Side-chain changes in an antibody Fv against a Cro/CI family regulator

A surface rich in alanine, serine and glycine gives a binder few large side chains to grip. That was the problem at this site on a Cro/CI family transcriptional regulator from Comamonadaceae, where small residues lay among charged and aliphatic ones, across helices and loops.

Target, possibly one domain of the protein: MNALDIAIKNAGGVGKLAAAIGVGQPVVSNWRARGTTPDAVHCVAIERATSGVVTRQALRPEDWHLIWPELLAGAGAEAVTQEPAHG

Starting Fv: VH: EVQLVESGGGVVQPGGSLRLSCAASGFTLGDYAMSWIRQAPGKGLEWVSGITWKIDLTYYRDSVKGRFTISRDNSRKTLYLQMNSLRAEDTAVYYCARRDPRGGGYTGLDYWGQGTTVTVSS VL: DIVMTQTPLSLPVTPGEPASISCRSNQDVSVNNEINFLEWYLQKPGQSPRLLIYKASNRFSGVPDRFSGSGAGTDFTLRISRVEAEDVGVYYCMQSLLHPQTFGQGTKVDIK

Every structure and binding outcome here came from computation, and none was measured. H: and L: mark the binder's heavy and light chains, and unprefixed residues belong to the target. Numbering is sequential along each chain and follows no antibody scheme. Each mutant was made from, and compared with, the best design so far, called the incumbent.

Mutant 1. L:N32D and L:F37E altered CDR-L1, where L:N32 hydrogen-bonded to the backbone of M1, A3 and A58, and L:F37 rested on V53. The predicted outcome was a large loss, and the incumbent stayed. No reliable complex was modelled. Placing carboxylates near backbone carbonyls and a valine may have been costly.

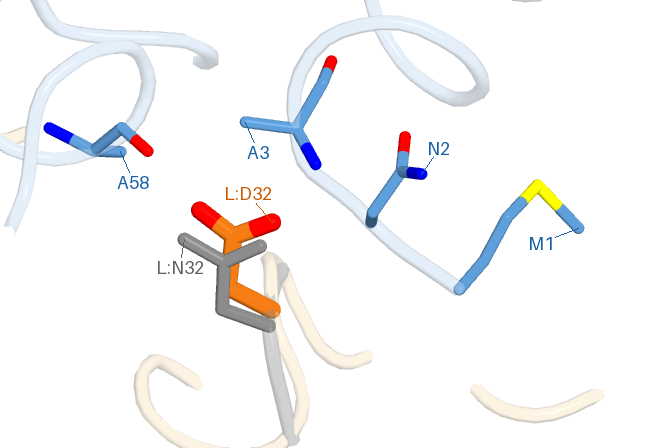
L:N32D overlaid on the earlier pose near M1, A3 and A58, with the old side chain gray, the new one orange and target residues blue. In every panel, a dashed line is a polar contact in that particular model; the text goes by what most predictions agree on, which may be fewer bonds.

Mutant 2. H:Y59F, L:D28T, L:N32G and L:L98R replaced residues that, respectively, touched A11, grazed M1, bonded to target backbone, and lay against K9 and N10. The set was predicted to hurt binding badly and was dropped. Its placement was uncertain, though an arginine beside K9 could have been repelled.

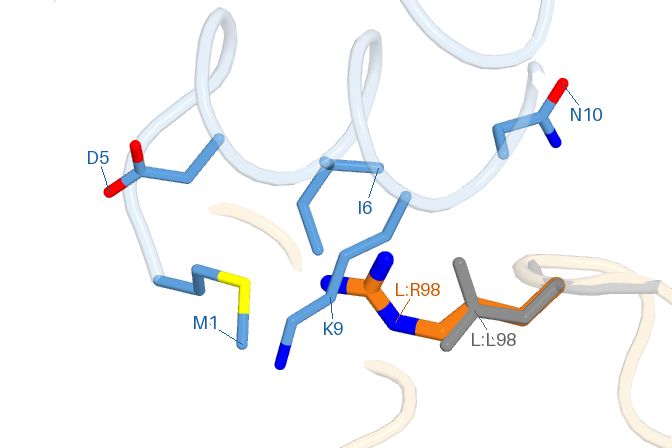
L:L98R overlaid on the earlier pose near I6, K9 and N10.

Mutant 3. H:W53F and L:L97E came with L:N32H and L:F37Y in CDR-L1. H:W53 had met R48 and S51, hydrogen-bonding to the R48 backbone, while L:L97 had covered I6 and bonded through its backbone to N10. When binding was computed, the changes hurt it greatly, and none was kept. No dependable pose emerged. Phenylalanine lacks the indole NH, and glutamate seemed a poor partner for I6.

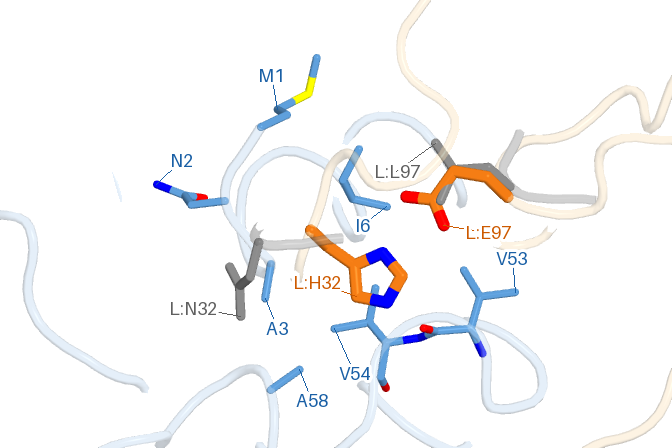
L:N32H and L:L97E overlaid on the earlier pose near M1, A3, I6 and A58.

Mutant 4. H:R102N, H:Y106I, L:N32E and L:L98Q were combined. H:R102 had no steady contact, H:Y106 lay over G52 and V53, and the light-chain pair held target backbone and the K9/N10 patch. With these changes, predicted binding appeared much diminished, so the incumbent stood. The complex was too uncertain to single out a cause.

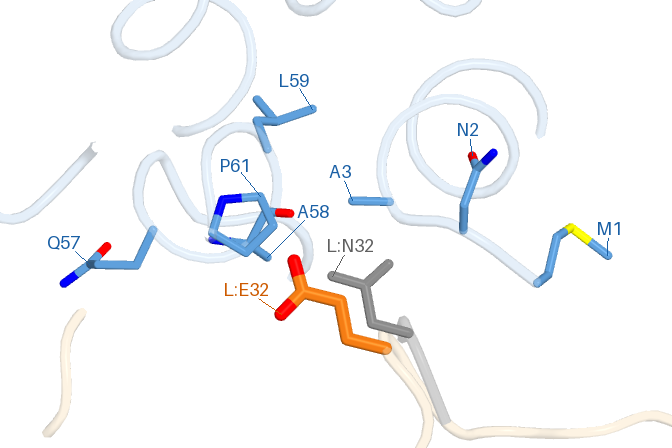
L:N32E overlaid on the earlier pose near M1, A3 and A58.

Mutant 5. H:K54S and L:V31L accompanied L:N32G and L:F37Y. H:K54 had no lasting contact, while L:V31 sat against A3 and I6, next to the hydrogen bonds of L:N32; L:F37 covered V53. Against the incumbent, the computed result was a large loss, and the set was discarded. No pose was trustworthy. Every mutant so far had replaced L:N32, making it a suspect, though never in isolation.

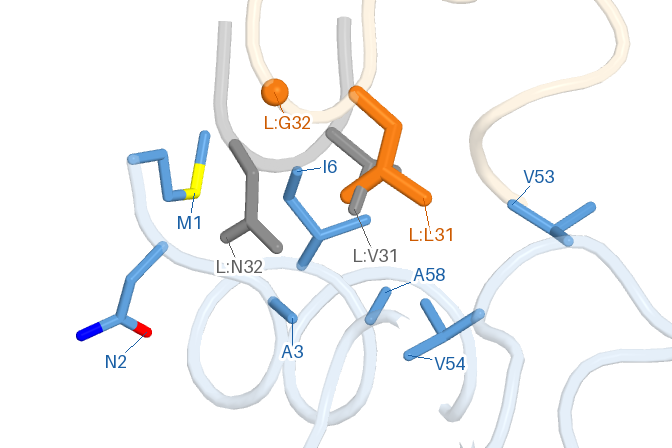
L:V31L and L:N32G near M1, A3, I6 and A58.

Mutant 6. H:A33F, L:N32Y, L:F37W and L:L98K put larger residues at a glancing contact with S51, the backbone bonds of CDR-L1, and the contacts with V53 and K9/N10. They were predicted to weaken binding severely and were not retained. The model found no convincing placement; crowding or a lysine facing K9 could have contributed.

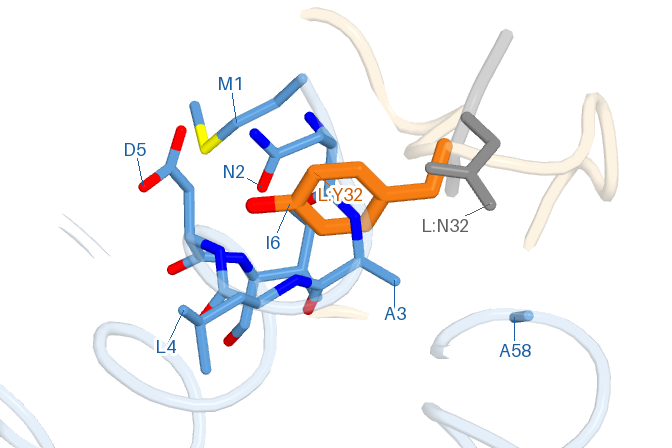
L:N32Y overlaid on the earlier pose near M1, A3 and A58.

Mutant 7. H:D100Y alone replaced a CDR-H3 aspartate with no steady target contact. In the prediction it hurt binding greatly, and the incumbent remained. No reliable pose resulted, and the old contacts did not explain why. The ring may have disturbed the loop's shape.

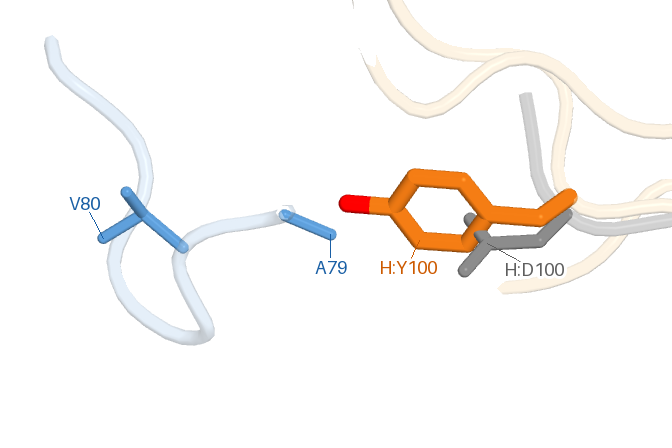
H:D100Y overlaid on the earlier pose near A79 and V80.

Mutant 8. H:Y106F removed only the hydroxyl from the ring lying on G52 and V53. In its presence, predicted binding appeared sharply diminished, and it was rejected. The pose became uncertain. No target hydrogen bond had been seen for that hydroxyl, so the contacts left this result unexplained.

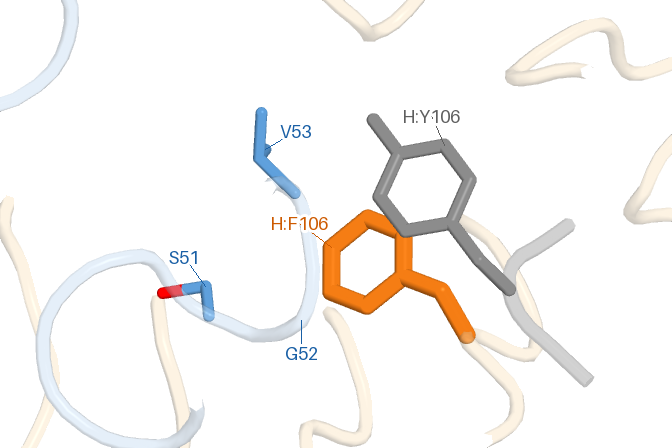
H:Y106F near S51, G52 and V53.

Mutant 9. H:P101Y replaced a CDR-H3 proline that rested on S51. The predicted outcome was a large gain, and this mutant became the incumbent. The tyrosine lay against G52, while H:W53 lost its hydrogen bond to the R48 backbone. Glycine leaves the main chain exposed, which probably suited a flat ring; removing proline may also have relaxed the loop.

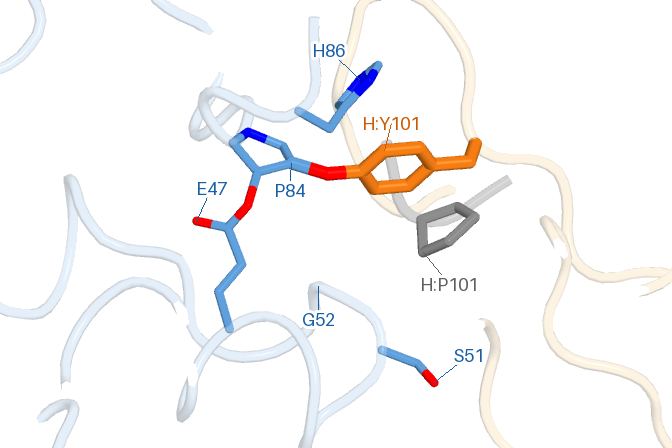
H:P101Y near E47, S51 and G52.

Mutant 10. L:F37V and L:L97M changed the side chains covering V53 and I6. The pair was predicted to help binding, and both were carried forward. In a shifted pose, L:V37 only grazed V53, while L:M97 kept the I6 contact and the backbone bond to N10. L:H99 traded its hydrogen bond to N10 for packing. A smaller or more flexible hydrophobe may have eased the fit, but neither change was tested alone.

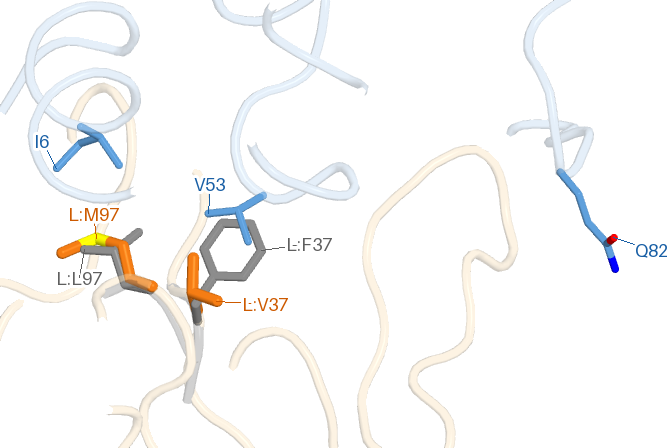
L:L97M and L:F37V near I6, V53 and Q82.

Mutant 11. H:K54H, H:I55F, H:G103N and L:M97H came together. H:K54 lacked a steady partner, H:I55 touched A49, H:G103 brushed A77 and V80, and L:M97 met I6 and N10. Computed binding suffered heavily, and the incumbent held. With no credible pose, extra bulk at A49 and a polar ring at I6 were only possible explanations.

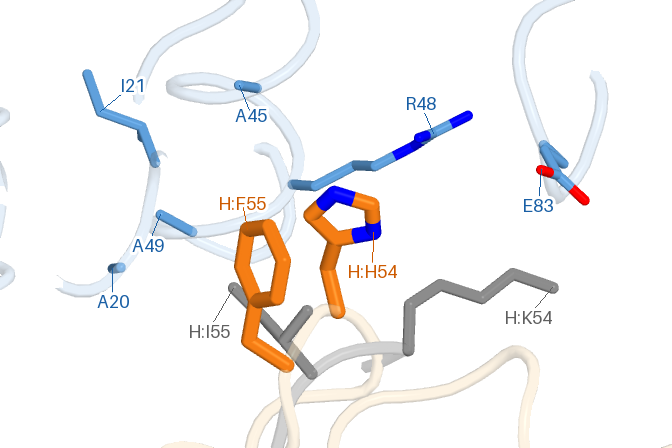
H:I55F and H:K54H overlaid on the earlier pose near A20, R48 and A49.

Mutant 12. H:L29F, H:L57S, H:D100N and H:Y106S spanned the heavy-chain loops. H:L29 and H:D100 had no steady contacts, H:L57 touched A20 and A49, and H:Y106 covered G52 and V53. With this set, predicted binding appeared enhanced, and all four entered the incumbent. The pose shifted: H:S106 bonded backbone to backbone with G52, H:N100 grazed S51, H:S57 grazed A20, and H:F29 still had no steady contact. H:D31 gained a salt bridge with R48, H:K54 reached A20 and H:R99 reached S51, while H:W53 left S51 and H:I55 left A49. The smaller side chains perhaps allowed this reseating, though no single change could be credited.

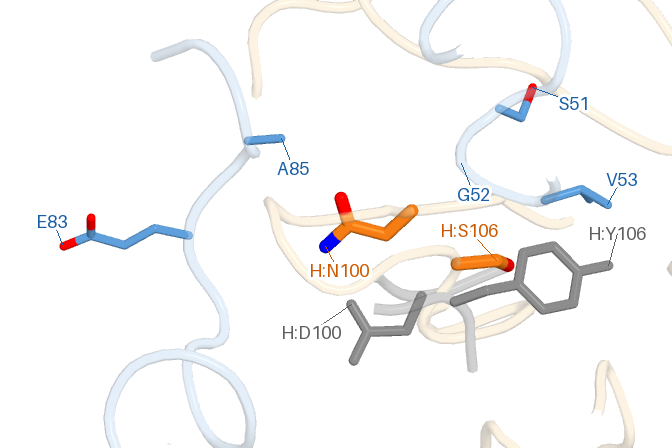
H:Y106S and H:D100N near S51, G52 and V53.

Mutant 13. H:Y59M, L:V37Q, L:F60S and L:S96L were combined. H:Y59 had lain on A11 and bonded to its backbone, L:V37 now rested on V53, L:F60 brushed Q82, and L:S96 brushed N10 and V53. The predicted outcome relative to the incumbent was a loss, and the set was dropped. L:Q37 bonded to the V53 backbone and both it and L:L96 lay against V53, but H:M59 and L:S60 held no steady contacts. The pose moved and the R48 salt bridge broke, losses that apparently outweighed the additions.

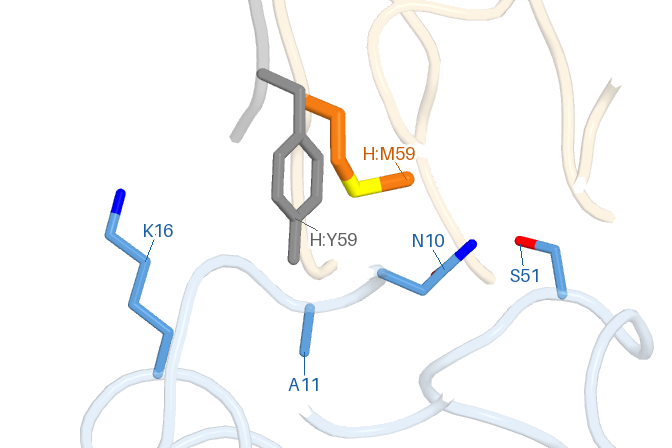
H:Y59M near N10, A11 and K16.

Mutant 14. L:N32F alone replaced the asparagine that lay on A3 and bonded to the backbone of M1, A3 and A58. It was predicted to hurt binding greatly and was not adopted. The phenylalanine touched P61 instead, and new contacts elsewhere with K16, R48 and V53 did not compensate. This spot probably needed a compact, neutral amide, consistent with all the earlier replacements.

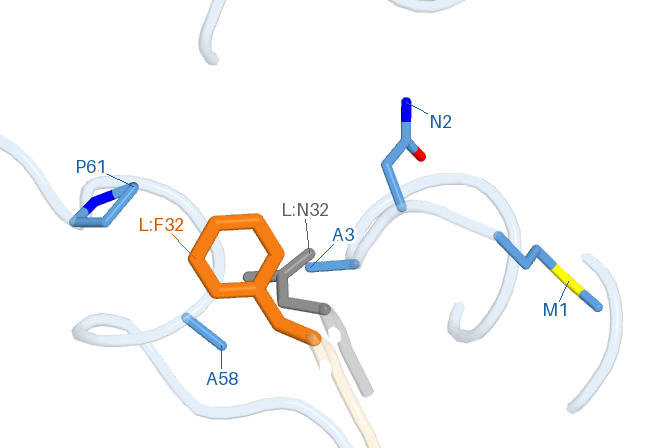
L:N32F near M1, A3, A58 and P61.

Mutant 15. H:S106Y and L:V31L replaced the serine bonded to G52 and the valine against A3 and I6. When modelled, the pair hurt binding greatly, and the incumbent was kept. H:Y106 covered G52 and V53 without the backbone bond, and L:L31 touched I6 and V54. The shifted pose lost the R48 salt bridge and the bond to A11, and brought H:K54 near the like-charged R48. Either larger residue could have displaced the binder.

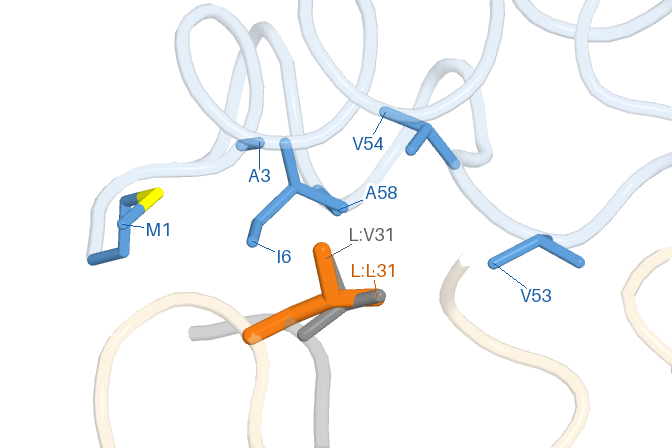
L:V31L near A3, I6 and V54.

Mutant 16. H:Y101P, removing a ring that by now covered E47, S51 and G52, was paired with L:V31L at the A3/I6 contact. Predicted binding appeared much diminished, and both were discarded. The proline made no steady contact, while L:L31 added V54. The salt bridge and A11 bond vanished again, and H:K54 again approached R48. This repetition cast suspicion on the shared leucine, although losing the tyrosine probably mattered too.

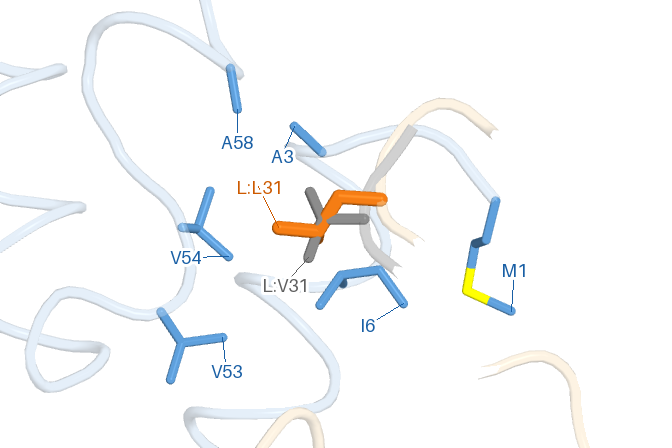
L:V31L near A3, I6, V53 and V54.

Mutant 17. H:D31N, H:Y101L, H:R102S and L:L98A altered, respectively, the R48 salt bridge, the ring over E47, S51 and G52, a faint contact with A77 and E78, and the K9/N10 contact. The computed outcome was a large loss, leaving the incumbent in place. The pose shifted, H:N31 and H:S102 had no steady partners, H:L101 kept only S51, and L:A98 kept only K9. Lost charge pairing and thinner packing probably added up.

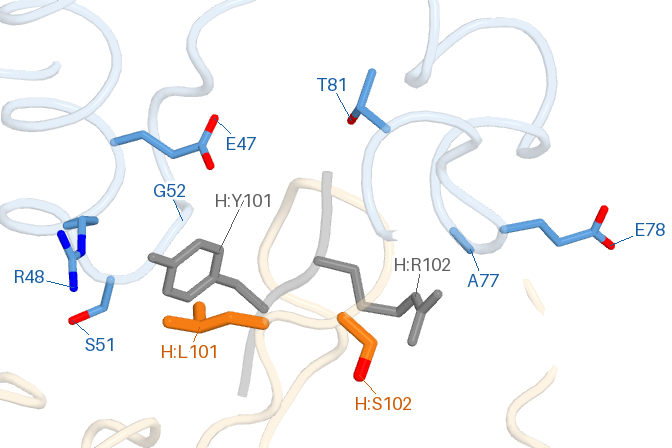
H:Y101L and H:R102S near E47, S51, G52, A77 and E78.

The best design was mutant 12, carrying H:L29F, H:L57S, H:D100N, H:P101Y, H:Y106S, L:F37V and L:L97M. It was predicted to bind far better than the start, with a confidently modelled interface.

Final Fv: VH: EVQLVESGGGVVQPGGSLRLSCAASGFTFGDYAMSWIRQAPGKGLEWVSGITWKIDSTYYRDSVKGRFTISRDNSRKTLYLQMNSLRAEDTAVYYCARRNYRGGGSTGLDYWGQGTTVTVSS VL: DIVMTQTPLSLPVTPGEPASISCRSNQDVSVNNEINVLEWYLQKPGQSPRLLIYKASNRFSGVPDRFSGSGAGTDFTLRISRVEAEDVGVYYCMQSMLHPQTFGQGTKVDIK

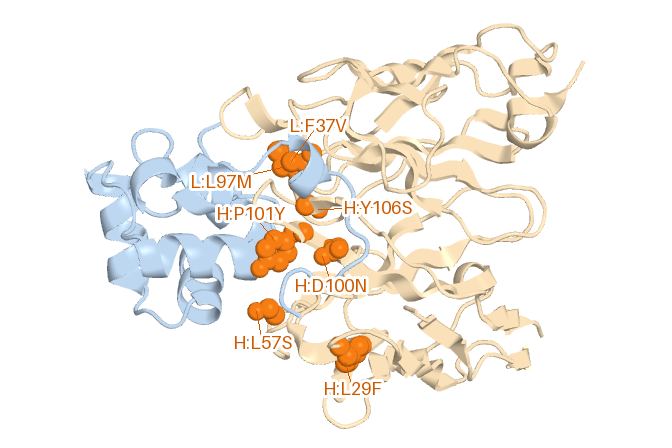
The final complex, with the target pale blue, the binder pale orange and the side chains that differ from the start as orange spheres.

The predictions favored a binder that met this target's exposed backbone. The clearest preferences, each tested alone, were asparagine at L:32, against M1, A3 and A58, and tyrosine over proline at H:101, against G52. Evidence from combined changes supported an acid at H:31 for R48, tyrosine at H:59 for the A11 backbone, and serine at H:106 beside G52. It also favored modest nonpolar side chains at L:31, L:37, L:97 and L:98 around A3, I6, V53 and K9/N10.

The predictions argued against replacing L:N32, or putting tyrosine at H:100 or phenylalanine at H:106. Less directly, they disfavored enlarging L:V31, placing charges on the nonpolar contacts, and bringing basic residues close to K9 or R48.